The target is BrxF, a P-loop-containing protein of the BREX-3 system in Clostridia, and this sequence may be just one domain of it: MGRIIQYRLLQSENQTGLMRPVVYCDEKYCESLQQVSLNEKMAALLIKIKPERRTMRLERCFQEVLTNIPENSCIRDFDVLFNPAYKIDVLQLLTVANRSKSFSVLWPGTVADGKLVYAEDGYADYKEYDVEQYDITCVV

The starting binder was a 114-residue nanobody: QVQLQESGGGLVQAGGSLRLSCAASGSLSDDAVVGWYRQAPGKQREFVAISLRGFEVYAGSVKGRFTISRDNAKNTVYLQMNSLEPEDTAVYYCNVFESGTSYWGQGTQVTVSA

Folding the sequences together gives this model.
């Protein structure tokens, strides 16, 4: 079950007991980490795939990008994954990928009322994720 | 090898607009991702926008206010920035990502005063 914890409490927590990935909701909490922006890397792979096939190839493209980044990087800027045409659960994609590659996440949206939020109401790519439904540690 | 030069930065009041330009000295392939990134003092460089034919992505903080475009005849990339806010203050970098490699310009300063 996912948790939302304050950053100051993260340092007092048993680090080996945290659900992974750790999802940071403010960049100041991950400024000391090696950060990797994903949008351009994903776009470079996806453009080579016919648009109608991109959804079924999306996870493979994501894994290819992750293979080429340093272990324990903080991944950021993955707005491309929220394209509604892809019909994927982005947090589930991240949790599954973290089983085989250690990384943390800088959330590209906001957090409110126990939810990670991407975009704003009225945009086609708007999404909300109930943190408790995912195996993550969300840090505020 | 691509060389990039940004221009169009400056000082603007909140609510104003600027148009950044990025002139590329080399040929850009159809597979090259062009983009804009920015870096505020004390922060790491952050994503603003990318464009590849039929494919545009914006950071949430600029969505609806910024527009990336490209003029192939002039081999130039643009960033139209509207409704500027003080939080947009940064050095803006043009970027080309091709075959696993990023090419960067020297940057242009944008300062938005309250």
């Amino acid at each position: 079950m996912g948790r939302i914890i304050q950053y100051r409490l993260l340092q007092s927590e048993n680090q080996t007991g945290l659900m992974r990935p750790v999802v940071y909701c403010d960049e100041k909490y991950c400024e000391s980490l090696q950060q990797v922006s994903l949008n351009e890397k994903m776009a470079a792979l996806l453009i080579k795939i016919k648009p109608e096939r991109r959804t079924m190839r999306l996870e493979r493209c994501f894994q290819e990008v992750l293979t080429n980044i340093p272990e324990n990087s903080c991944i950021r800027d993955f707005d491309v994954l929220f394209n509604p045409a892809y019909k994927i659960d982005v947090l589930q994609l991240l949790t599954v990928a973290n089983r085989s590659k250690s990384f943390s996440v800088l959330w590209p949206g906001t957090v409110a009322d126990g939810k990670l939020v991407y975009a704003e109401d009225g945009y086609a790519d708007y999404k909300e994720y109930d943190v408790e439904q995912y195996d993550i540690t969300c840090v505020v | 090898q691509v060389q990039l030069q940004e221009s169009g930065g400056g000082l603007v009041q909140a609510g104003g607009s600027l148009r950044l330009s990025c002139a590329a000295s080399g040929s850009l392939s159809d597979d090259a991702v062009v983009g804009w990134y920015r870096q505020a003092p004390g922060k790491q460089r952050e994503f603003v926008a990318i464009s590849l034919r039929g494919f545009e992505v914006y950071a949430g903080s600029v969505k609806g206010r910024f527009t990336i475009s490209r003029d192939n005849a002039k081999n130039t990339v643009y960033l139209q920035m509207n409704s500027l806010e003080p939080e947009d203050t940064a050095v803006y970098y043009c970027n080309v990502f091709e075959s696993g490699t990023s090419y960067w310009g020297q940057g242009t300063q944008v300062t938005v005063s309250a």

The site centered on a helical stretch of the target from N39 to K48, where A43, A44, L46 and I47 offered a hydrophobic surface among polar neighbors. It extended to a patch around D79 and V80, and outward to E27, Y123 and D125. Numbering is sequential along each chain and follows no antibody scheme.

All structures and binding outcomes here were computed, not measured. Each round applied one or two swaps to the running best, initially the starting nanobody.

## Round 1: F97->Y

The binder's F97, in CDR3, lay against target E40, K41 and A44. The binder bearing F97->Y was predicted to stick to the target better than the starting design, so the swap was kept. Tyrosine touched the same residues, leaving the gain unexplained by contacts alone. Possibly a ring with a polar tip better suited the charged surroundings.

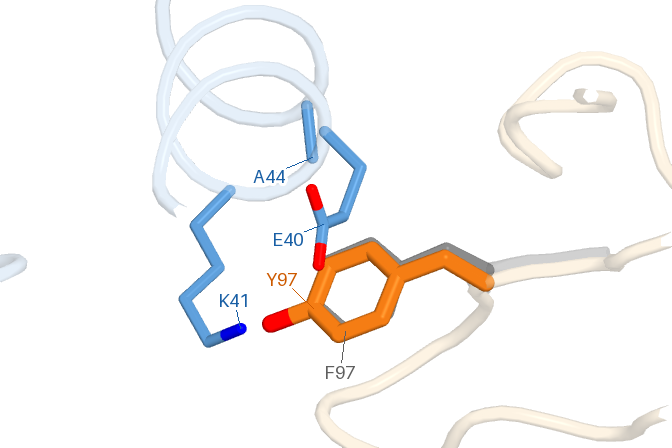
F97->Y, with the old side chain in gray, the new one in orange, and target E40, K41 and A44 in blue. Dashes in these pictures mark polar contacts in a single prediction; some don't hold up in repeat predictions, and the text doesn't count them.

## Round 2: D31->L

In CDR1, D31 had no steady contact with the target. Relative to the running best, D31->L made the modelled interaction neither stronger nor weaker, and it was set aside. Leucine only grazed target I47, while binder V33 picked up target A43. The new side chain probably buried too little surface to matter.

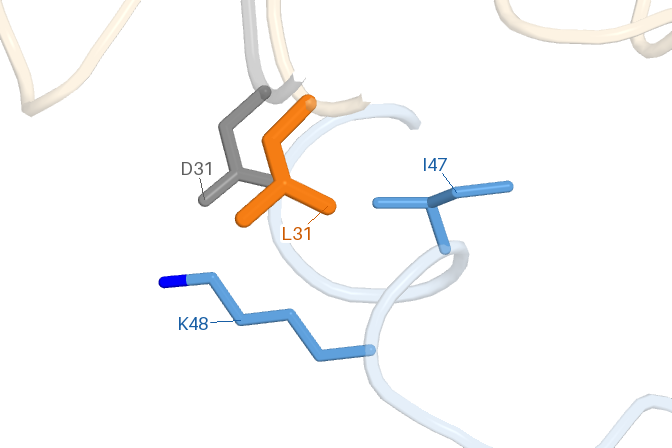
D31->L beside target I47 and K48.

## Round 3: V33->H

V33, also in CDR1, sat against E40 and A44 of the target helix. V33->H greatly weakened the predicted association relative to the running best, and valine stayed. No reliable pose emerged, so there were no new contacts to inspect. A plausible reading is that a larger, polar ring could not fit where compact valine had met the helix.

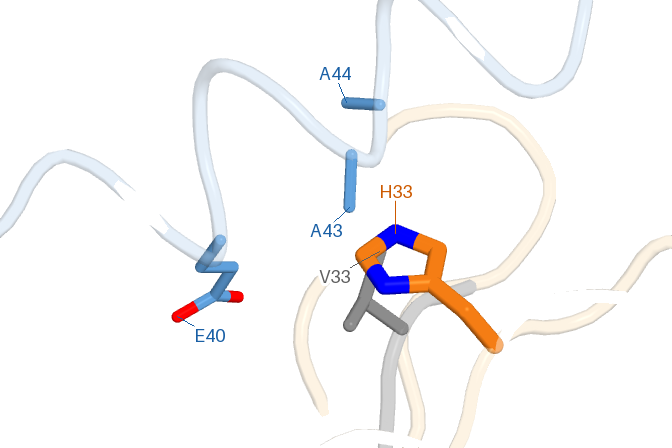
V33->H with target E40, A43 and A44.

## Round 4: F55->E

The CDR2 residue F55 covered target A43, L46, I47 and V80. F55->E weakened predicted binding and was dropped. Glutamate formed a salt bridge with target R54 and hydrogen bonds to N83 and Y86. Nearby packing shifted too, with binder V33 trading target E40 and A44 for A43 and I47. The new polar bonds apparently could not repay the cost of uncovering a hydrophobic patch.

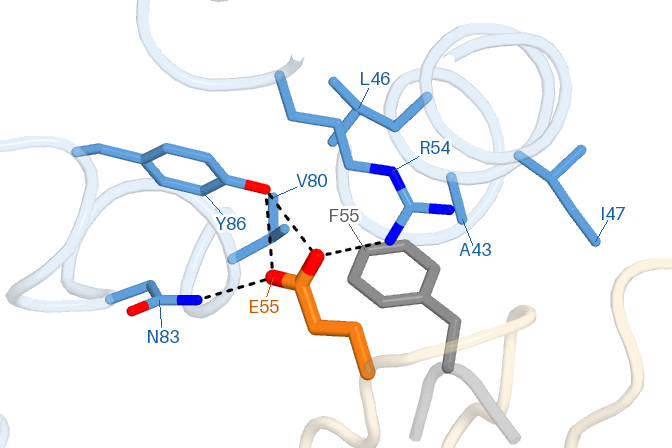
F55->E among target A43, L46, I47, R54, V80, N83 and Y86.

## Round 5: V57->I and Y58->H

Further along CDR2, V57 rested on target D79 and V80, while Y58 brushed target D79 and Y118. With V57->I and Y58->H, the binder was expected to hold on about as well as the running best, and neither swap was kept. Isoleucine additionally reached target N39, and histidine only skimmed D79. This suggested some room at position 57, with no evident reward for filling it.

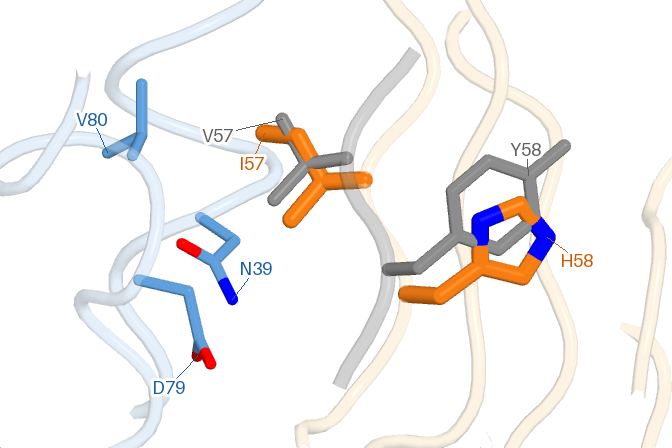
V57->I and Y58->H near target N39, D79 and V80.

## Round 6: V57->T and Y97->F

Binder V57 contacted target D79 and V80, and binder Y97 contacted target E40, K41 and A44. Together, V57->T and Y97->F made the computed interaction much weaker than that of the running best, and both were discarded.

Threonine kept valine's partners, but phenylalanine held only target A44. Binder Y37 lost its hydrogen bond to target E40, and binder V33 came away from E40 and A44. Undoing the first round probably contributed, as might placing a hydroxyl against target V80, but their shares could not be separated.

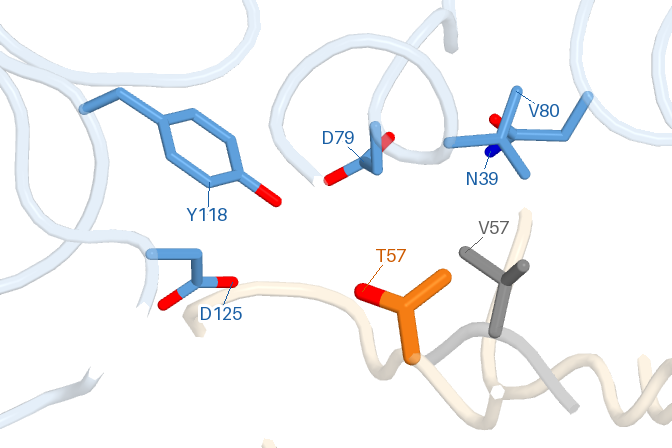
V57->T with target N39, D79, V80, Y118 and D125.

## Round 7: G54->D

G54 in CDR2 made no lasting contact with the target. Relative to the running best, G54->D strengthened the predicted association, and it was carried forward alongside Y97. The aspartate formed a salt bridge with the target's R54, and binder V33 and L52 both gained contact with target A43. Unlike the glutamate in round 4, it reached that arginine without sacrificing a hydrophobic side chain, which likely explains the difference.

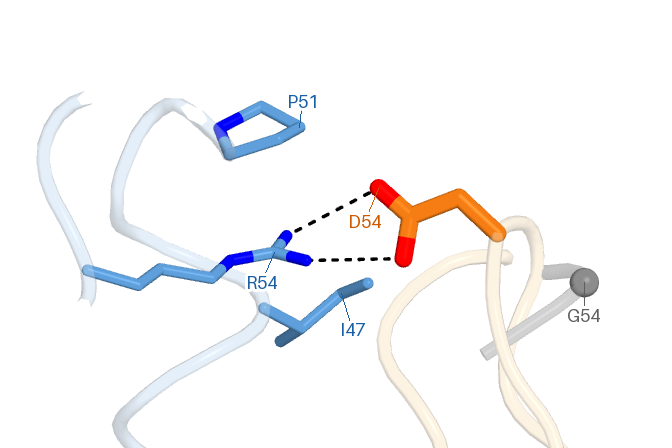
The binder's G54->D beside target I47, P51 and R54.

## Round 8: I50->P and L52->I

In CDR2, I50 leaned on target N39 and E40, and L52 on target A43 and I47. Combining I50->P with L52->I sharply weakened modelled binding, so the running best stood. Isoleucine preserved the contacts at 52 and binder D31 gained target K48, but proline had no steady partner. Proline is the likelier culprit, since it also removes a backbone NH and can distort a strand, though neither swap was tested alone.

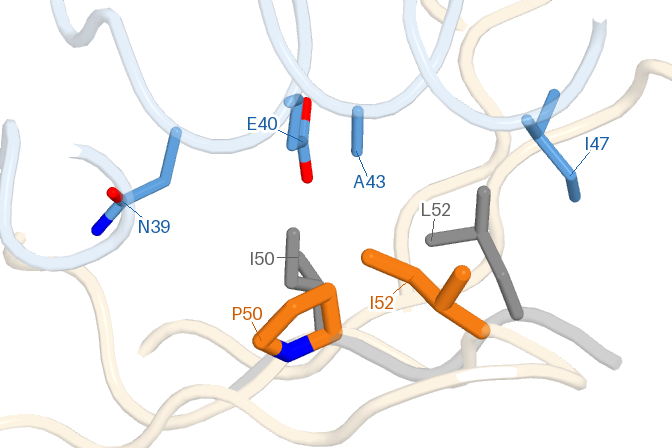
I50->P and L52->I against target N39, E40, A43 and I47.

## Round 9: D31->L

By now, binder D31 lightly brushed target I47 and K48. The binder bearing D31->L was predicted to stick about as well as the running best, and aspartate remained. This time leucine settled against target I47. Closer contact still brought no benefit, perhaps because this spot lay on the solvent-exposed rim.

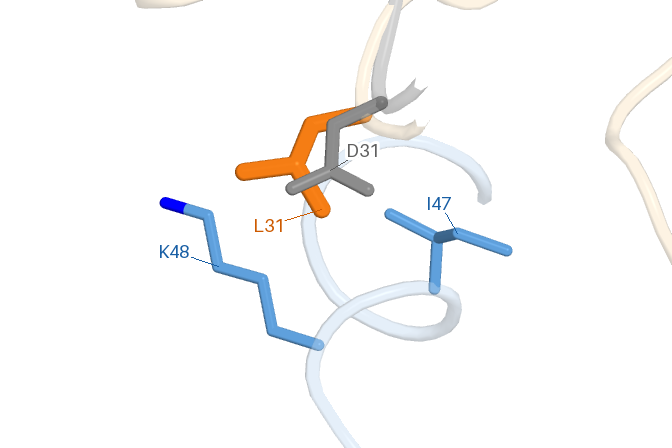
D31->L next to target I47 and K48.

## Round 10: V33->W and I50->R

Binder V33 touched target E40, A43 and A44, while binder I50 touched target N39 and E40. Relative to the running best, V33->W with I50->R made the predicted interaction far weaker, and the pair was rejected. The variant could not be placed on the target with confidence. Arginine might seem a natural partner for target E40, but two bulky replacements probably crowded the helix. Either or both could have been responsible.

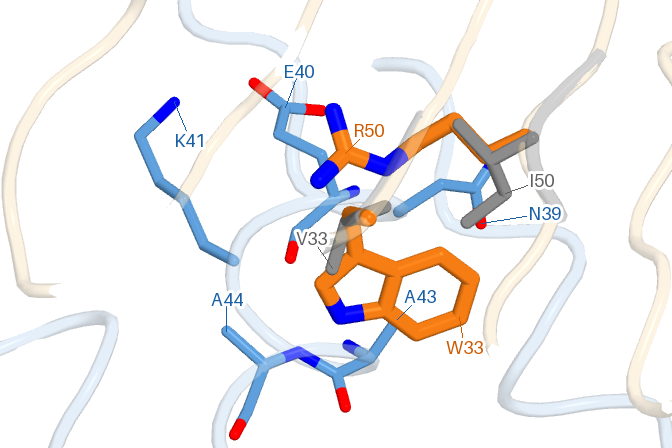
V33->W and I50->R laid onto the earlier design's pose, with target N39, E40, K41, A43 and A44.

## Round 11: R53->I and Y97->S

R53 in CDR2 lay against target I47 and hydrogen-bonded to its backbone, while binder Y97 covered target E40, K41 and A44. R53->I with Y97->S greatly weakened the computed association compared with the running best, and neither was retained.

Isoleucine scarcely reached target I47, and serine made no stable contact. Binder V33 also lost target E40 and A44, and binder F55 lost target A43. A hydroxyl without the ring seemed a poor substitute for tyrosine, although losing the arginine may also have hurt.

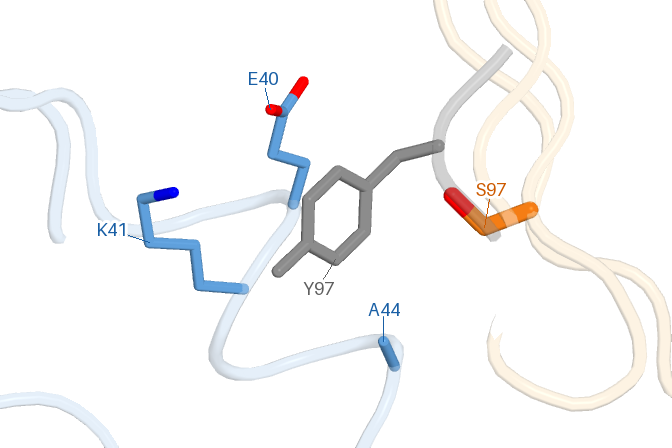
Y97->S with target E40, K41 and A44.

## Round 12: L52->A and F55->L

At this point binder L52 touched target A43 and I47, and binder F55 touched target A43 and R54. L52->A with F55->L improved predicted binding, and both joined D54 and Y97 in the running best.

Alanine kept target I47, while leucine nestled against A43, L46 and I47. In the framework, Q44 exchanged its hydrogen bond to target E31 for bonds to E27 and Q35, and binder K43 lost a salt bridge to target E27. The smaller side chains may have let CDR2 fit the helix more comfortably, but the credit belongs to the pair.

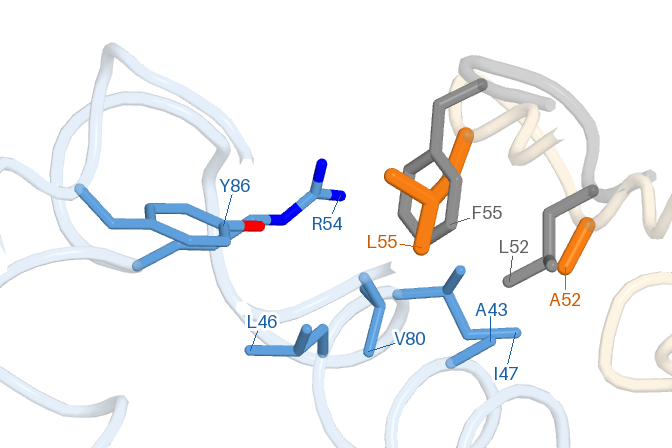
L52->A and F55->L among target A43, L46, I47, R54, V80 and Y86.

## Round 13: L55->M and Y58->P

Binder L55 sat on target A43, L46 and I47, whereas binder Y58 only skimmed target D79 and Y118. With L55->M and Y58->P, the modelled binder held on about as well as the running best, which stayed unchanged. Both replacements kept their predecessors' contacts. Binder S102 gained a hydrogen bond to target E40, while binder E46 came near the like-charged target E27. Methionine appeared to be a workable hydrophobic alternative to leucine.

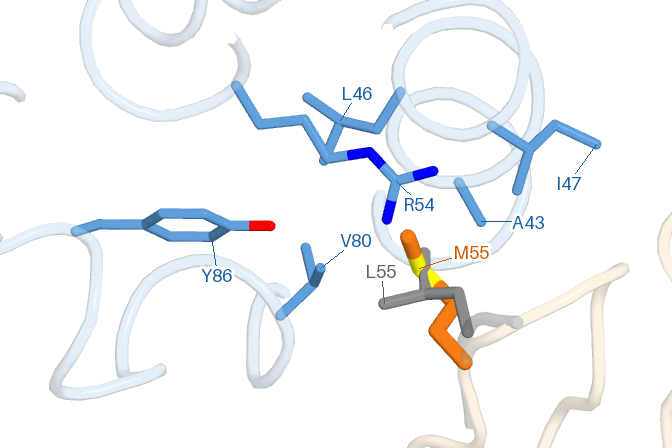
L55->M with target A43, L46, I47, R54, V80 and Y86.

## Round 14: D31->Y and Y97->W

Binder D31 grazed target I47 and K48, and binder Y97 lay over target E40, K41 and A44. Relative to the running best, D31->Y with Y97->W left the predicted interaction about the same, and neither was adopted. The new tyrosine rested on target I47 and K48, while tryptophan kept E40 and K41 but lost A44. Position 97 seemed to tolerate another large aromatic, though the two swaps could have offset each other.

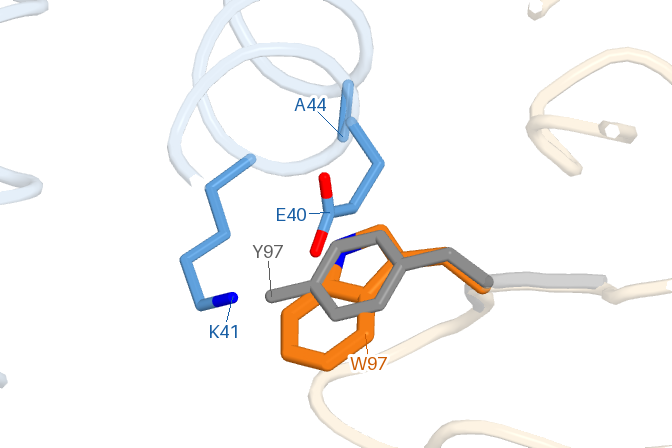
Y97->W beside target E40, K41 and A44.

## Round 15: R53->L

Binder R53 now rested against target I47 without its earlier backbone hydrogen bond. R53->L did not appreciably alter the computed association relative to the running best, so arginine stayed. Leucine also contacted target I47, while binder Q44 lost its hydrogen bond to target Q35. In this design, the arginine's positive charge was apparently dispensable.

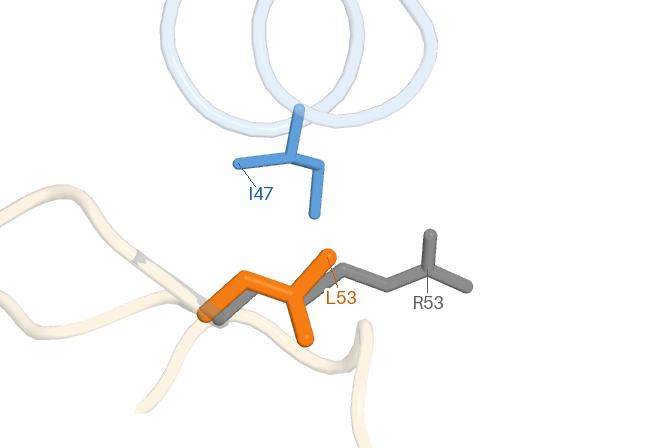
R53->L against target I47.

## Round 16: V33->I

Binder V33 still faced target E40, A43 and A44. V33->I had essentially no effect on predicted binding and was not kept. Isoleucine held the same partners, and binder Y37 and I50 gained packing against target E40, but binder A52 lost target I47. There seemed to be room for one extra carbon here, in contrast to the rings tried earlier.

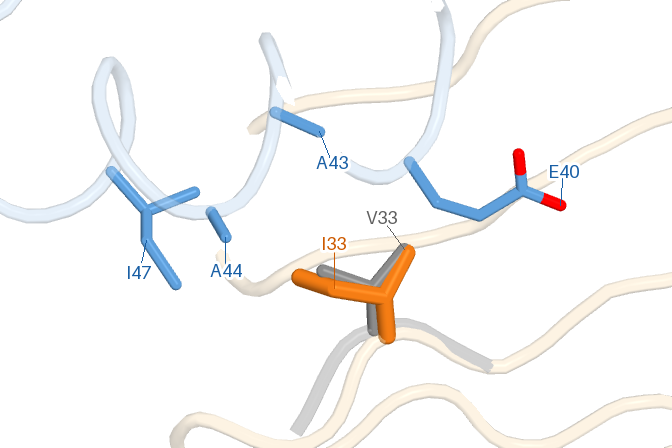
V33->I with target E40, A43, A44 and I47.

## Round 17: D31->W

Binder D31 remained in only glancing contact with target I47 and K48. The binder bearing D31->W was predicted to stick about as well as the running best, so the swap was left out. Tryptophan lay against both residues, and binder I50 gained target E40. However, binder Q44 lost its hydrogen bond to target Q35, and binder E46 approached the like-charged target E27. As before, covering this rim seemed to bring little net benefit.

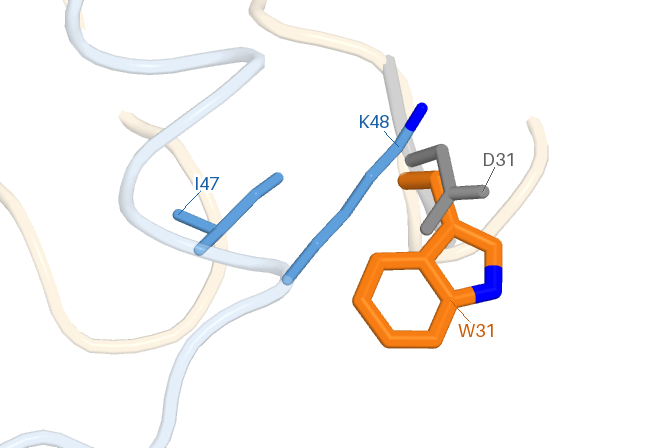
D31->W beside target I47 and K48.

## The overall best and what the predictions favor

The best design came from round 12 and carried L52->A, G54->D, F55->L and F97->Y. It was predicted to bind far better than the start, with a confidently modelled interface.

Its sequence was: QVQLQESGGGLVQAGGSLRLSCAASGSLSDDAVVGWYRQAPGKQREFVAISARDLEVYAGSVKGRFTISRDNAKNTVYLQMNSLEPEDTAVYYCNVYESGTSYWGQGTQVTVSA

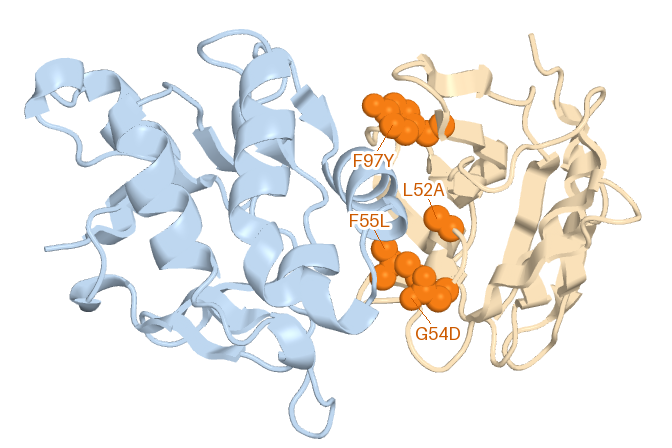
The whole final complex, with the target in pale blue, the binder in pale orange, and side chains that differ from the start as orange spheres.

The predictions favor a binder that meets the target helix with compact hydrophobic side chains and one aromatic ring. That means valine or isoleucine at binder position 33, alanine at 52 paired with leucine at 55 over target A43, L46 and I47, and tyrosine at 97 across target E40, K41 and A44. Methionine at 55 and tryptophan at 97 looked tolerable, though each was seen only in a double swap. An aspartate at binder position 54 is favored as the partner for target R54.

Around these, binder I50 and V57 supplied aliphatic contacts with target N39, D79 and V80. The framework also took part, with Y37 bonding to target E40, Q44 to target E27 and Q35, F47 resting on target N39, D77 and D79, and K63 pairing with target D125. Those framework positions were never varied, so their preferences remain unknown.

The predictions give little reason to add bulk at binder position 31, and they argue against a ring at 33 or trading the hydrophobic side chain at 55 for an acid. Less certainly, because the evidence came from paired swaps, they also disfavor proline or arginine at 50, threonine at 57 and a small polar residue at 97.